# Swaps in a nanobody against a Fontibacillus TPR protein

The target is a TPR repeat-containing protein from Fontibacillus.

Target sequence, possibly a single domain: MTREELIAQLDAWHEEDEFQQIVDEINLIPTSFIDDELAVHLGRALNNLGRYKEALKWFLKIDEEGRNNPLWHFRVGYAYYYLDQNEEAAQEFEIAHQMDPEDEDTLTFLEWSRNEAAAQPEDN

Starting nanobody, numbered sequentially along the chain: QVQLVESGGGLVQTGGSLRLSCAASGRTDSIGLIGWFRQAPGKEREFVSSIEWKKGPTFYANSVKGRFTISRDNAKNTVYLQMNSLKAEDTAVYYCAAAKGFSAKYYDPDKYDYWGQGTQVTVSS

A model of the two together, with the target as the first chain:
């Protein structure tokens, strides 16, 4: 399978919500050969599977050029949000919102993250 | 593929209560939003309530706020719509619906990918 065929297959699996297949395929690749493009595919699939700590591990390996992207900040914030790291989530969603102000999903998650960070213990 | 199975509809007098249930099965890990729409005869399908699947922020149409409560039972992959203080205008077929991922447009039926069969709620005087 060529690199181009691999990426096309990963995209197809993403569109079909076959997230475990993405993870299984990339896990056949030695870790030292997993570049930023594959790390994005893997981290996104892990987020969709609810494996947020693993997703963060891969997103945080991405270099500064790859982080200059509203989607990177959104995906990192998403993982933080579902790990209940709400202050970290809000920081990332704020950057994503500044980079792409028209994305209503980012704004919604930003508001949720801020509200959760300010919230009192649940027994109230 | 997600399957949604509704129950709990019926006939009730004005001021009464009903509890609708929607059991989700299949690829439920892909659900972002799940909730309820309703359609009265001759009217467009309208948003009632939804819940964000994982952490549970809730949303309500203005017409039902304070009377209806949506909740989720994590162990059963089931959402409930507790309907109190029912009015004649609540009469409709109620549909459970689920969306892949989250959308800020939670009120838009076109954002929902999976639909139940519908259950009739009739509120009589």
């Amino acid at each position: 399978m060529t690199r181009e065929e691999l990426i096309a297959q990963l995209d197809a699996w993403h569109e079909e919500d076959e997230f475990q297949q993405i993870v299984d395929e990339i896990n056949l690749i030695p870790t030292s050969f997993i570049d930023d493009e594959l790390a994005v595919h893997l981290g996104r699939a892990l987020n969709n599977l609810g494996r947020y700590k693993e997703a963060l591990k891969w997103f945080l390996k991405i270099d500064e050029e790859g982080r200059n992207n509203p989607l990177w900040h959104f995906r990192v914030g998403y993982a933080y949000y579902y790990l209940d790291q709400n202050e970290e989530a809000a920081q990332e969603f704020e950057i994503a919102h500044q980079m792409d102000p028209e994305d209503e999903d980012t704004l919604t998650f930003l508001e949720w993250s801020r509200n959760e960070a300010a919230a009192q213990p649940e027994d109230n | 593929q997600v399957q949604l199975v509704e129950s709990g509809g019926g006939l009730v007098q004005t001021g009464g209560s009903l509890r609708l249930s929607c059991a989700a099965s299949g690829r439920t890990d892909s659900i972002g939003l799940i909730g309820w729409f309703r359609q009265a005869p001759g009217k467009e399908r309208e948003f009632v309530s939804s819940i964000e699947w994982k952490k549970g922020p809730t949303f309500y149409a203005n017409s039902v706020k304070g009377r209806f409560t949506i909740s989720r039972d994590n162990a059963k992959n089931t959402v409930y719509l507790q309907m109190n203080s029912l009015k004649a205008e609540d009469t409709a077929v109620y549909y459970c619906a689920a969306a892949k991922g989250f959308s800020a447009k939670y009120y838009d039926p076109d954002k929902y990918d999976y639909w139940g069969q519908g259950t009739q709620v009739t509120v009589s005087s």

All structures and binding outcomes here come from computation, and none has been measured.

1. What happens when the binder takes two swaps, phenylalanine 59 to valine in CDR2 and lysine 100 to threonine in CDR3? Computed binding goes down sharply, and the starting design remains the incumbent, the best so far. In it, Phe59 rests against the target's Trp112, and Lys100 forms a salt bridge with the target's Asp17. The variant has no reliably predicted pose. Losing the aromatic ring, the positive charge or both could be responsible.

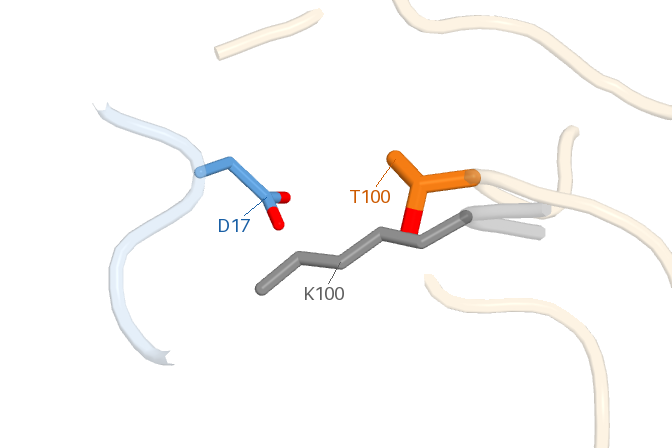
Lysine 100 to threonine near the target's Asp17, with the old side chain gray, the new one orange and the target residue blue. Dashes in these pictures mark polar contacts in a single prediction; only those that persist from model to model count as bonds in the text.

2. How does the binder fare with phenylalanine 59 to arginine and, in CDR3, alanine 99 to asparagine? The predicted effect is positive, and both swaps enter the incumbent. Position 59 trades its contact with the target's Trp112 for a salt bridge to Glu111, while position 99 has no steady contact before or after. The pose shifts: binder Leu33 meets target Trp112, and binder Phe102 leaves the target's Thr108, Phe109 and Trp112 for Asn48 and Phe74. The new charge pair may help, but neither swap is tested alone.

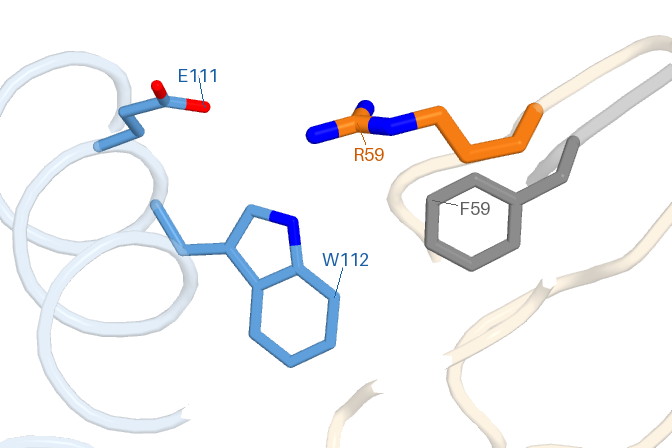
Phenylalanine 59 to arginine, with the target's Glu111 and Trp112.

3. What follows from glutamate 52 to aspartate in CDR2, together with serine 103 to proline in CDR3? The pair is predicted to impair binding severely, so the incumbent stands. Binder Glu52 normally hydrogen-bonds to the target's Tyr82 and lies against both Tyr82 and Trp112, while binder Ser103 only grazes target Asp105. The variant cannot be placed with confidence. A shorter acid or a stiffened loop might spoil the fit, and this trial cannot separate them.

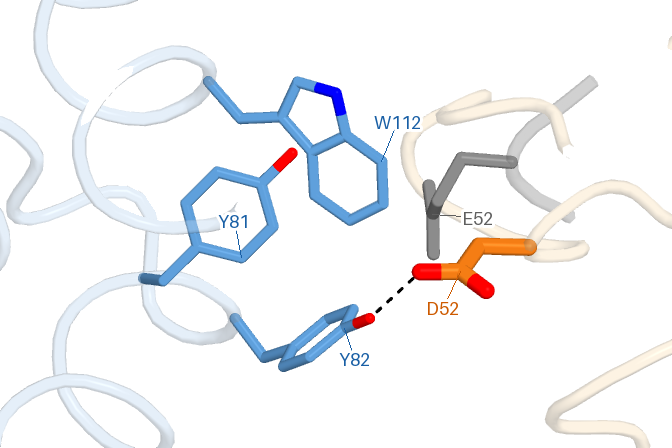
Glutamate 52 to aspartate, with the target's Tyr81, Tyr82 and Trp112.

4. What does glycine 101 to tyrosine do in CDR3? Computed binding goes up, and Tyr101 is carried forward. The glycine just brushes the target's Tyr78, whereas the tyrosine hydrogen-bonds to target Asp17 and leans on Phe19. Binder Phe102 also moves from the target's Asn48 and Phe74 to Asp105, Thr108 and Phe109, and binder Leu33 leaves target Trp112. The gain could come from the new contacts or from the way the loop settles once a flexible glycine is replaced.

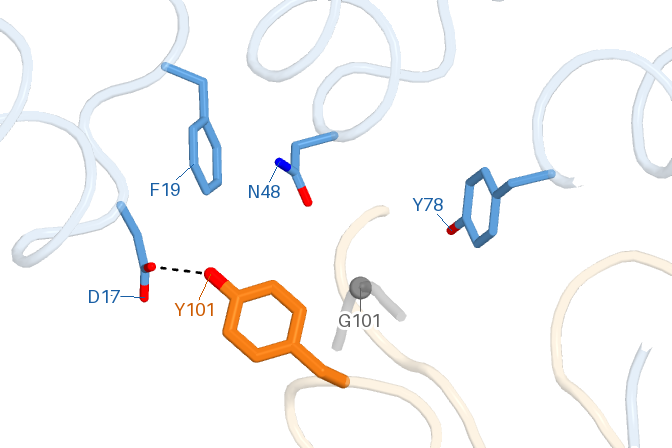
Glycine 101 to tyrosine, with the target's Asp17, Phe19, Asn48 and Tyr78.

5. What is the effect of glutamate 52 to glycine? By the model, this variant is far less likely to bind, and Glu52 stays. Glycine has no side chain to hydrogen-bond with the target's Tyr82 or to touch Trp112. Nearby, binder Lys54 loses its hydrogen bond to target Tyr52 and its contact with Tyr82. This suggests that the glutamate helps seat CDR2 against these aromatic residues.

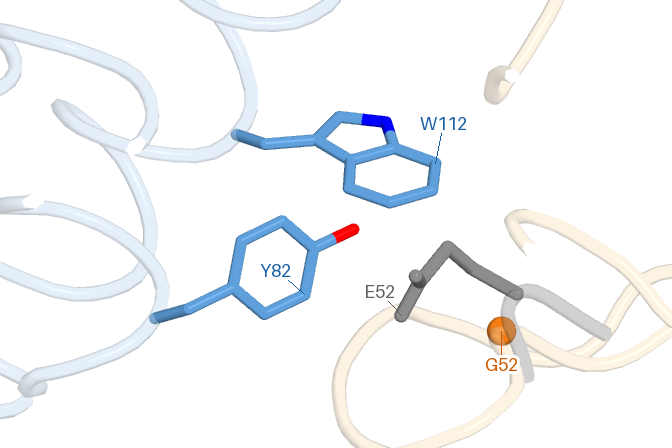
Glutamate 52 to glycine, with the target's Tyr82 and Trp112.

6. How does phenylalanine 102 to alanine in CDR3 turn out? The variant is predicted to bind more weakly and is set aside. The phenyl ring spans Asp105, Thr108, Phe109 and Trp112 along a target helix, while alanine reaches only Phe109 and Trp112. The binder's Arg27 and Tyr101 also lose their hydrogen bonds to target Asp17, and Tyr101 parts from target Phe19. The large ring probably both covers the helix and steadies its own loop.

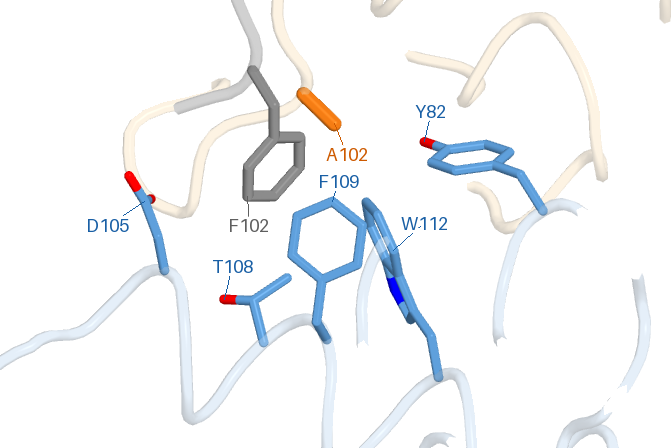
Phenylalanine 102 to alanine, with the target's Tyr82, Asp105, Thr108, Phe109 and Trp112.

7. What comes of arginine 27 to lysine in CDR1? Computed binding is essentially unchanged, and the incumbent keeps Arg27. The arginine donates a hydrogen bond to the backbone of the target's Asp17. Lysine retains the charge but finds no lasting partner, so that bond appears to contribute little.

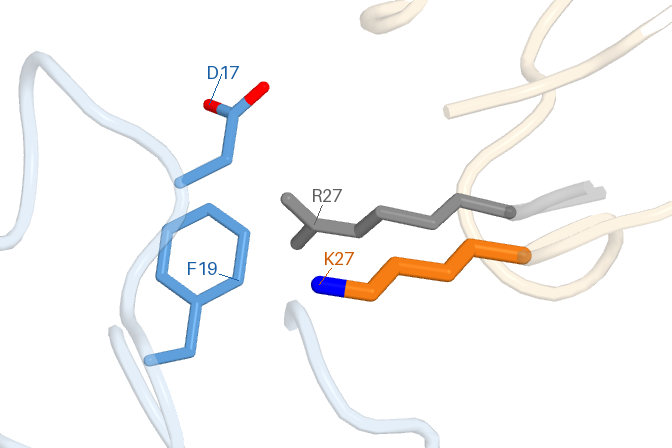
Arginine 27 to lysine, with the target's Asp17 and Phe19.

8. How does the binder respond to tyrosine 101 to glutamate? The predicted effect is negative, so Tyr101 remains. The hydrogen bond to the target's Asp17 and the contact with Phe19 both disappear, and glutamate forms nothing steady in their place. A negative charge may also be unwelcome so close to that aspartate.

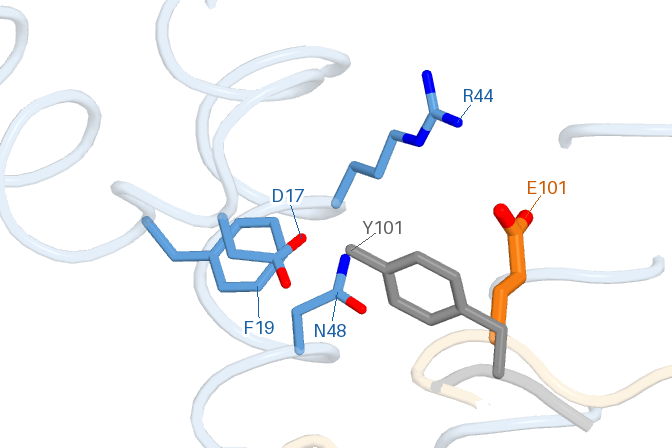
Tyrosine 101 to glutamate, with the target's Asp17, Phe19, Arg44 and Asn48.

9. What happens with serine 30 to leucine in CDR1? This swap is predicted to improve binding and joins the incumbent. Serine has no stable contact, but the longer leucine settles against Asp17 in a target loop. Even a charged residue offers carbon atoms for a nonpolar side chain to lie against. That added surface plausibly outweighs the loss of binder Lys54's hydrogen bond to target Tyr52.

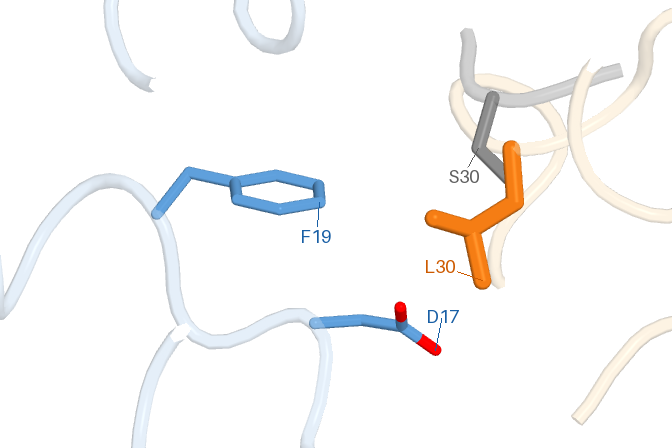
Serine 30 to leucine, with the target's Asp17 and Phe19.

10. What does alanine 104 to lysine do in CDR3? Computed binding drops steeply, and Ala104 is retained. The alanine nestles against the target's Glu104, and its backbone hydrogen-bonds to target Asp105. Lysine keeps that bond but loses the close fit, and it forms no salt bridge with either acid. Binder Phe102 also leaves Asp105. New contacts from the binder's Leu33 and Arg59 to target Trp112, and from binder Lys54 to target Tyr52, do not compensate. The long side chain may shift the binder where a methyl group lets it sit close.

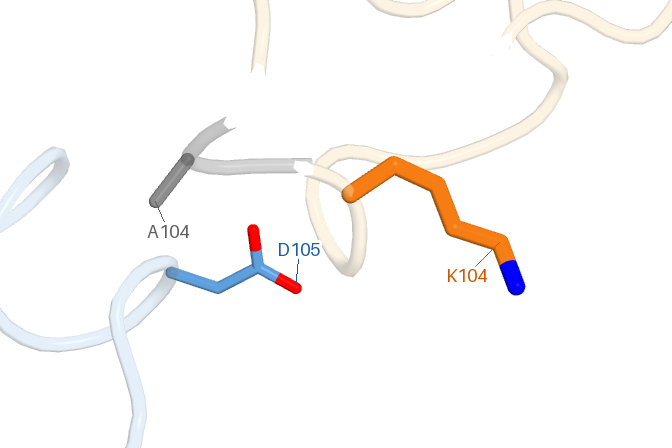
Alanine 104 to lysine near the target's Asp105, with the old binder laid onto the new pose.

11. What results from tyrosine 101 to asparagine? The predicted effect is about neutral, and the incumbent is unchanged. Asparagine holds neither the hydrogen bond to the target's Asp17 nor the contact with Phe19, so these seem dispensable. Glutamate's poorer showing here may therefore owe more to its charge than to lost contacts.

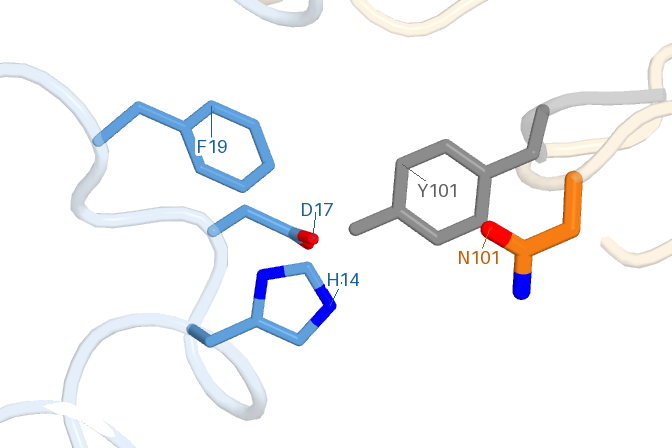
Tyrosine 101 to asparagine, with the target's His14, Asp17 and Phe19.

12. How do leucine 30 to glutamine and tyrosine 101 to tryptophan fare together? The variant is less likely to bind, by the model, and neither swap is kept. Trp101 preserves the hydrogen bond to the target's Asp17 and lies against both Asp17 and Phe19, but Gln30 gives up the leucine's contact with Asp17. Binder Arg27 loses its bond to that residue's backbone, while binder Lys54 regains its bond to target Tyr52. The cost could lie in the missing leucine, the bulkier ring or both.

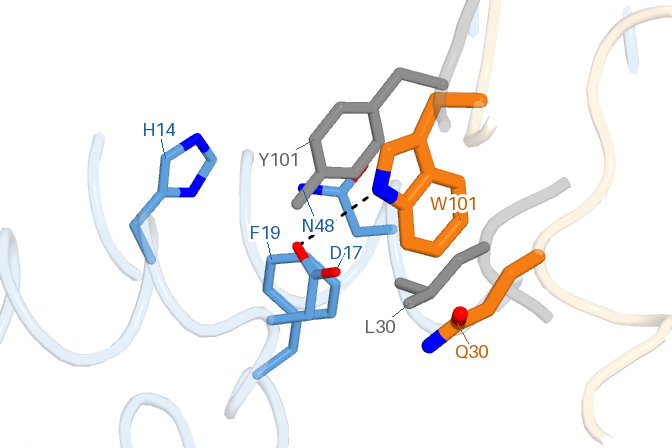
Tyrosine 101 to tryptophan and leucine 30 to glutamine, with the target's His14, Asp17, Phe19 and Asn48.

13. What about tyrosine 101 to isoleucine? Computed binding goes down, leaving the incumbent in place. Isoleucine loses the tyrosine's hold on the target's Asp17 and Phe19, although binder Lys54 recovers its hydrogen bond to target Tyr52. Asparagine loses the same contacts without evident cost, so they do not explain the result. A nonpolar side chain branched near the backbone may suit this loop less well.

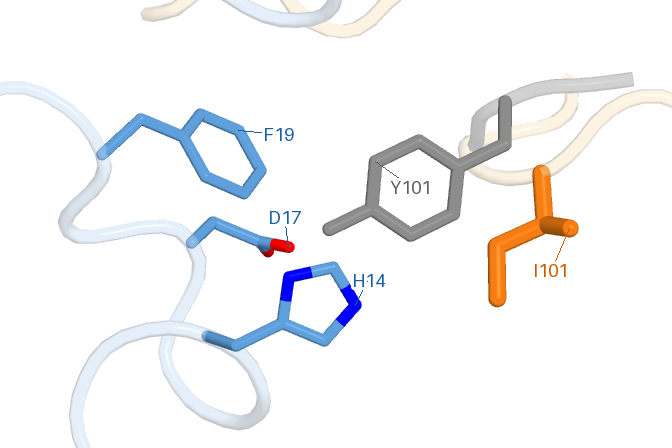
Tyrosine 101 to isoleucine, with the target's His14, Asp17 and Phe19.

14. What does glutamate 52 to aspartate do on its own? The variant is predicted to bind much more weakly, and Glu52 is kept. Aspartate still hydrogen-bonds to the target's Tyr82 and touches both Tyr82 and Trp112. The losses lie elsewhere: binder Arg59's salt bridge to target Glu111 and binder Tyr101's contact with target Phe19. Reaching the same partners with a side chain one carbon shorter may pull the rest of the binder out of position.

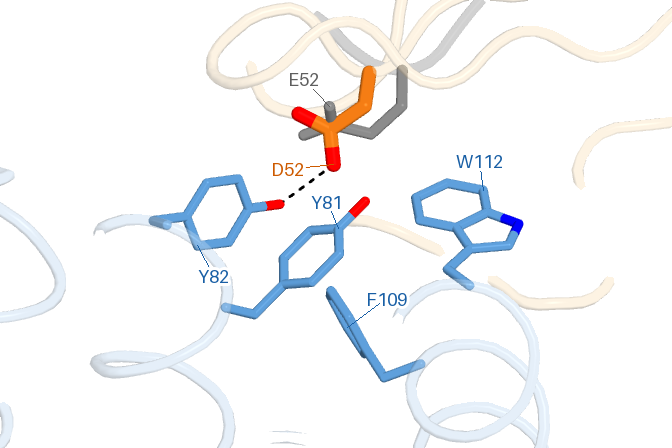
Glutamate 52 to aspartate, with the target's Tyr81, Tyr82, Phe109 and Trp112.

15. How does lysine 100 to tyrosine turn out? The predicted effect is strongly negative, and Lys100 stays. Tyrosine still touches the target's Asp17 but cannot form the salt bridge. Binder Leu30 also loses Asp17 and binder Phe102 loses target Asp105, though binder Lys54 regains its bond to target Tyr52. A need for positive charge here is the likely reason, and it would also fit the threonine variant in trial 1.

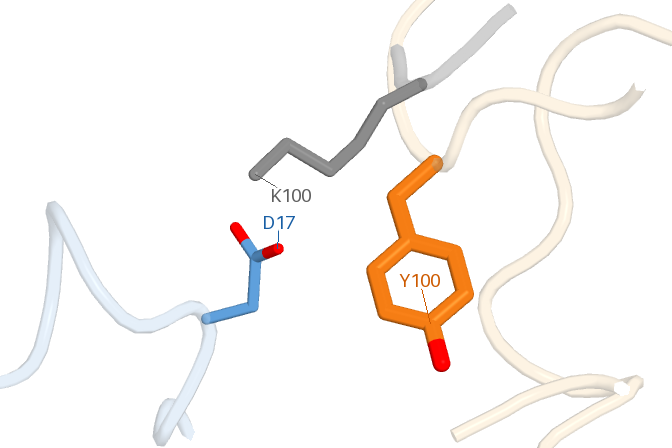
Lysine 100 to tyrosine, with the target's Asp17.

The best design overall combines serine 30 to leucine, phenylalanine 59 to arginine, alanine 99 to asparagine and glycine 101 to tyrosine. It is predicted to bind far more tightly than the start, and its interface is modelled with confidence.

Final sequence: QVQLVESGGGLVQTGGSLRLSCAASGRTDLIGLIGWFRQAPGKEREFVSSIEWKKGPTRYANSVKGRFTISRDNAKNTVYLQMNSLKAEDTAVYYCAANKYFSAKYYDPDKYDYWGQGTQVTVSS

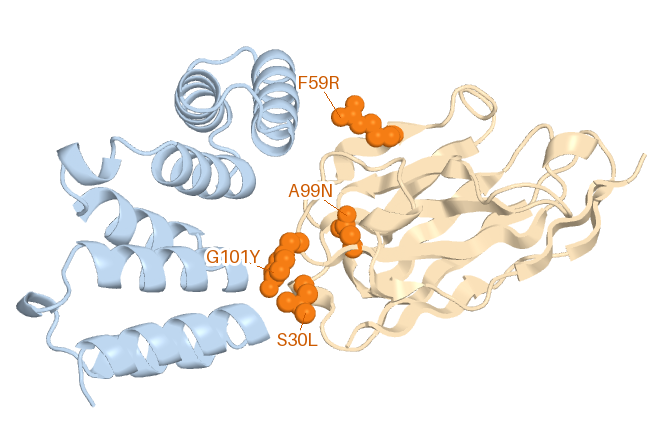
The whole final complex, with the target pale blue, the binder pale orange and the side chains that differ from the start as orange spheres.

Against the target's helices, the predictions favor a full-length glutamate at binder position 52 for Tyr82 and Trp112, a large aromatic ring at 102 for the stretch from Asp105 to Trp112, and a small side chain at 104. Binder Arg59 pairs with target Glu111, though its benefit is seen only alongside Asn99. The binder's Lys54, Lys55 and Pro57, never swapped, together engage the target's Tyr78, Tyr81, Tyr82, Asp84, Asn86 and Trp112.

Around the target's Asp17, the predictions favor a positive charge at binder position 100, leucine at 30 and tyrosine or asparagine at 101, while 27 accepts arginine or lysine. They argue against shortening Glu52, removing the charge of Lys100, trimming Phe102, placing glutamate or isoleucine at 101, or putting lysine at 104, however inviting the nearby acids look.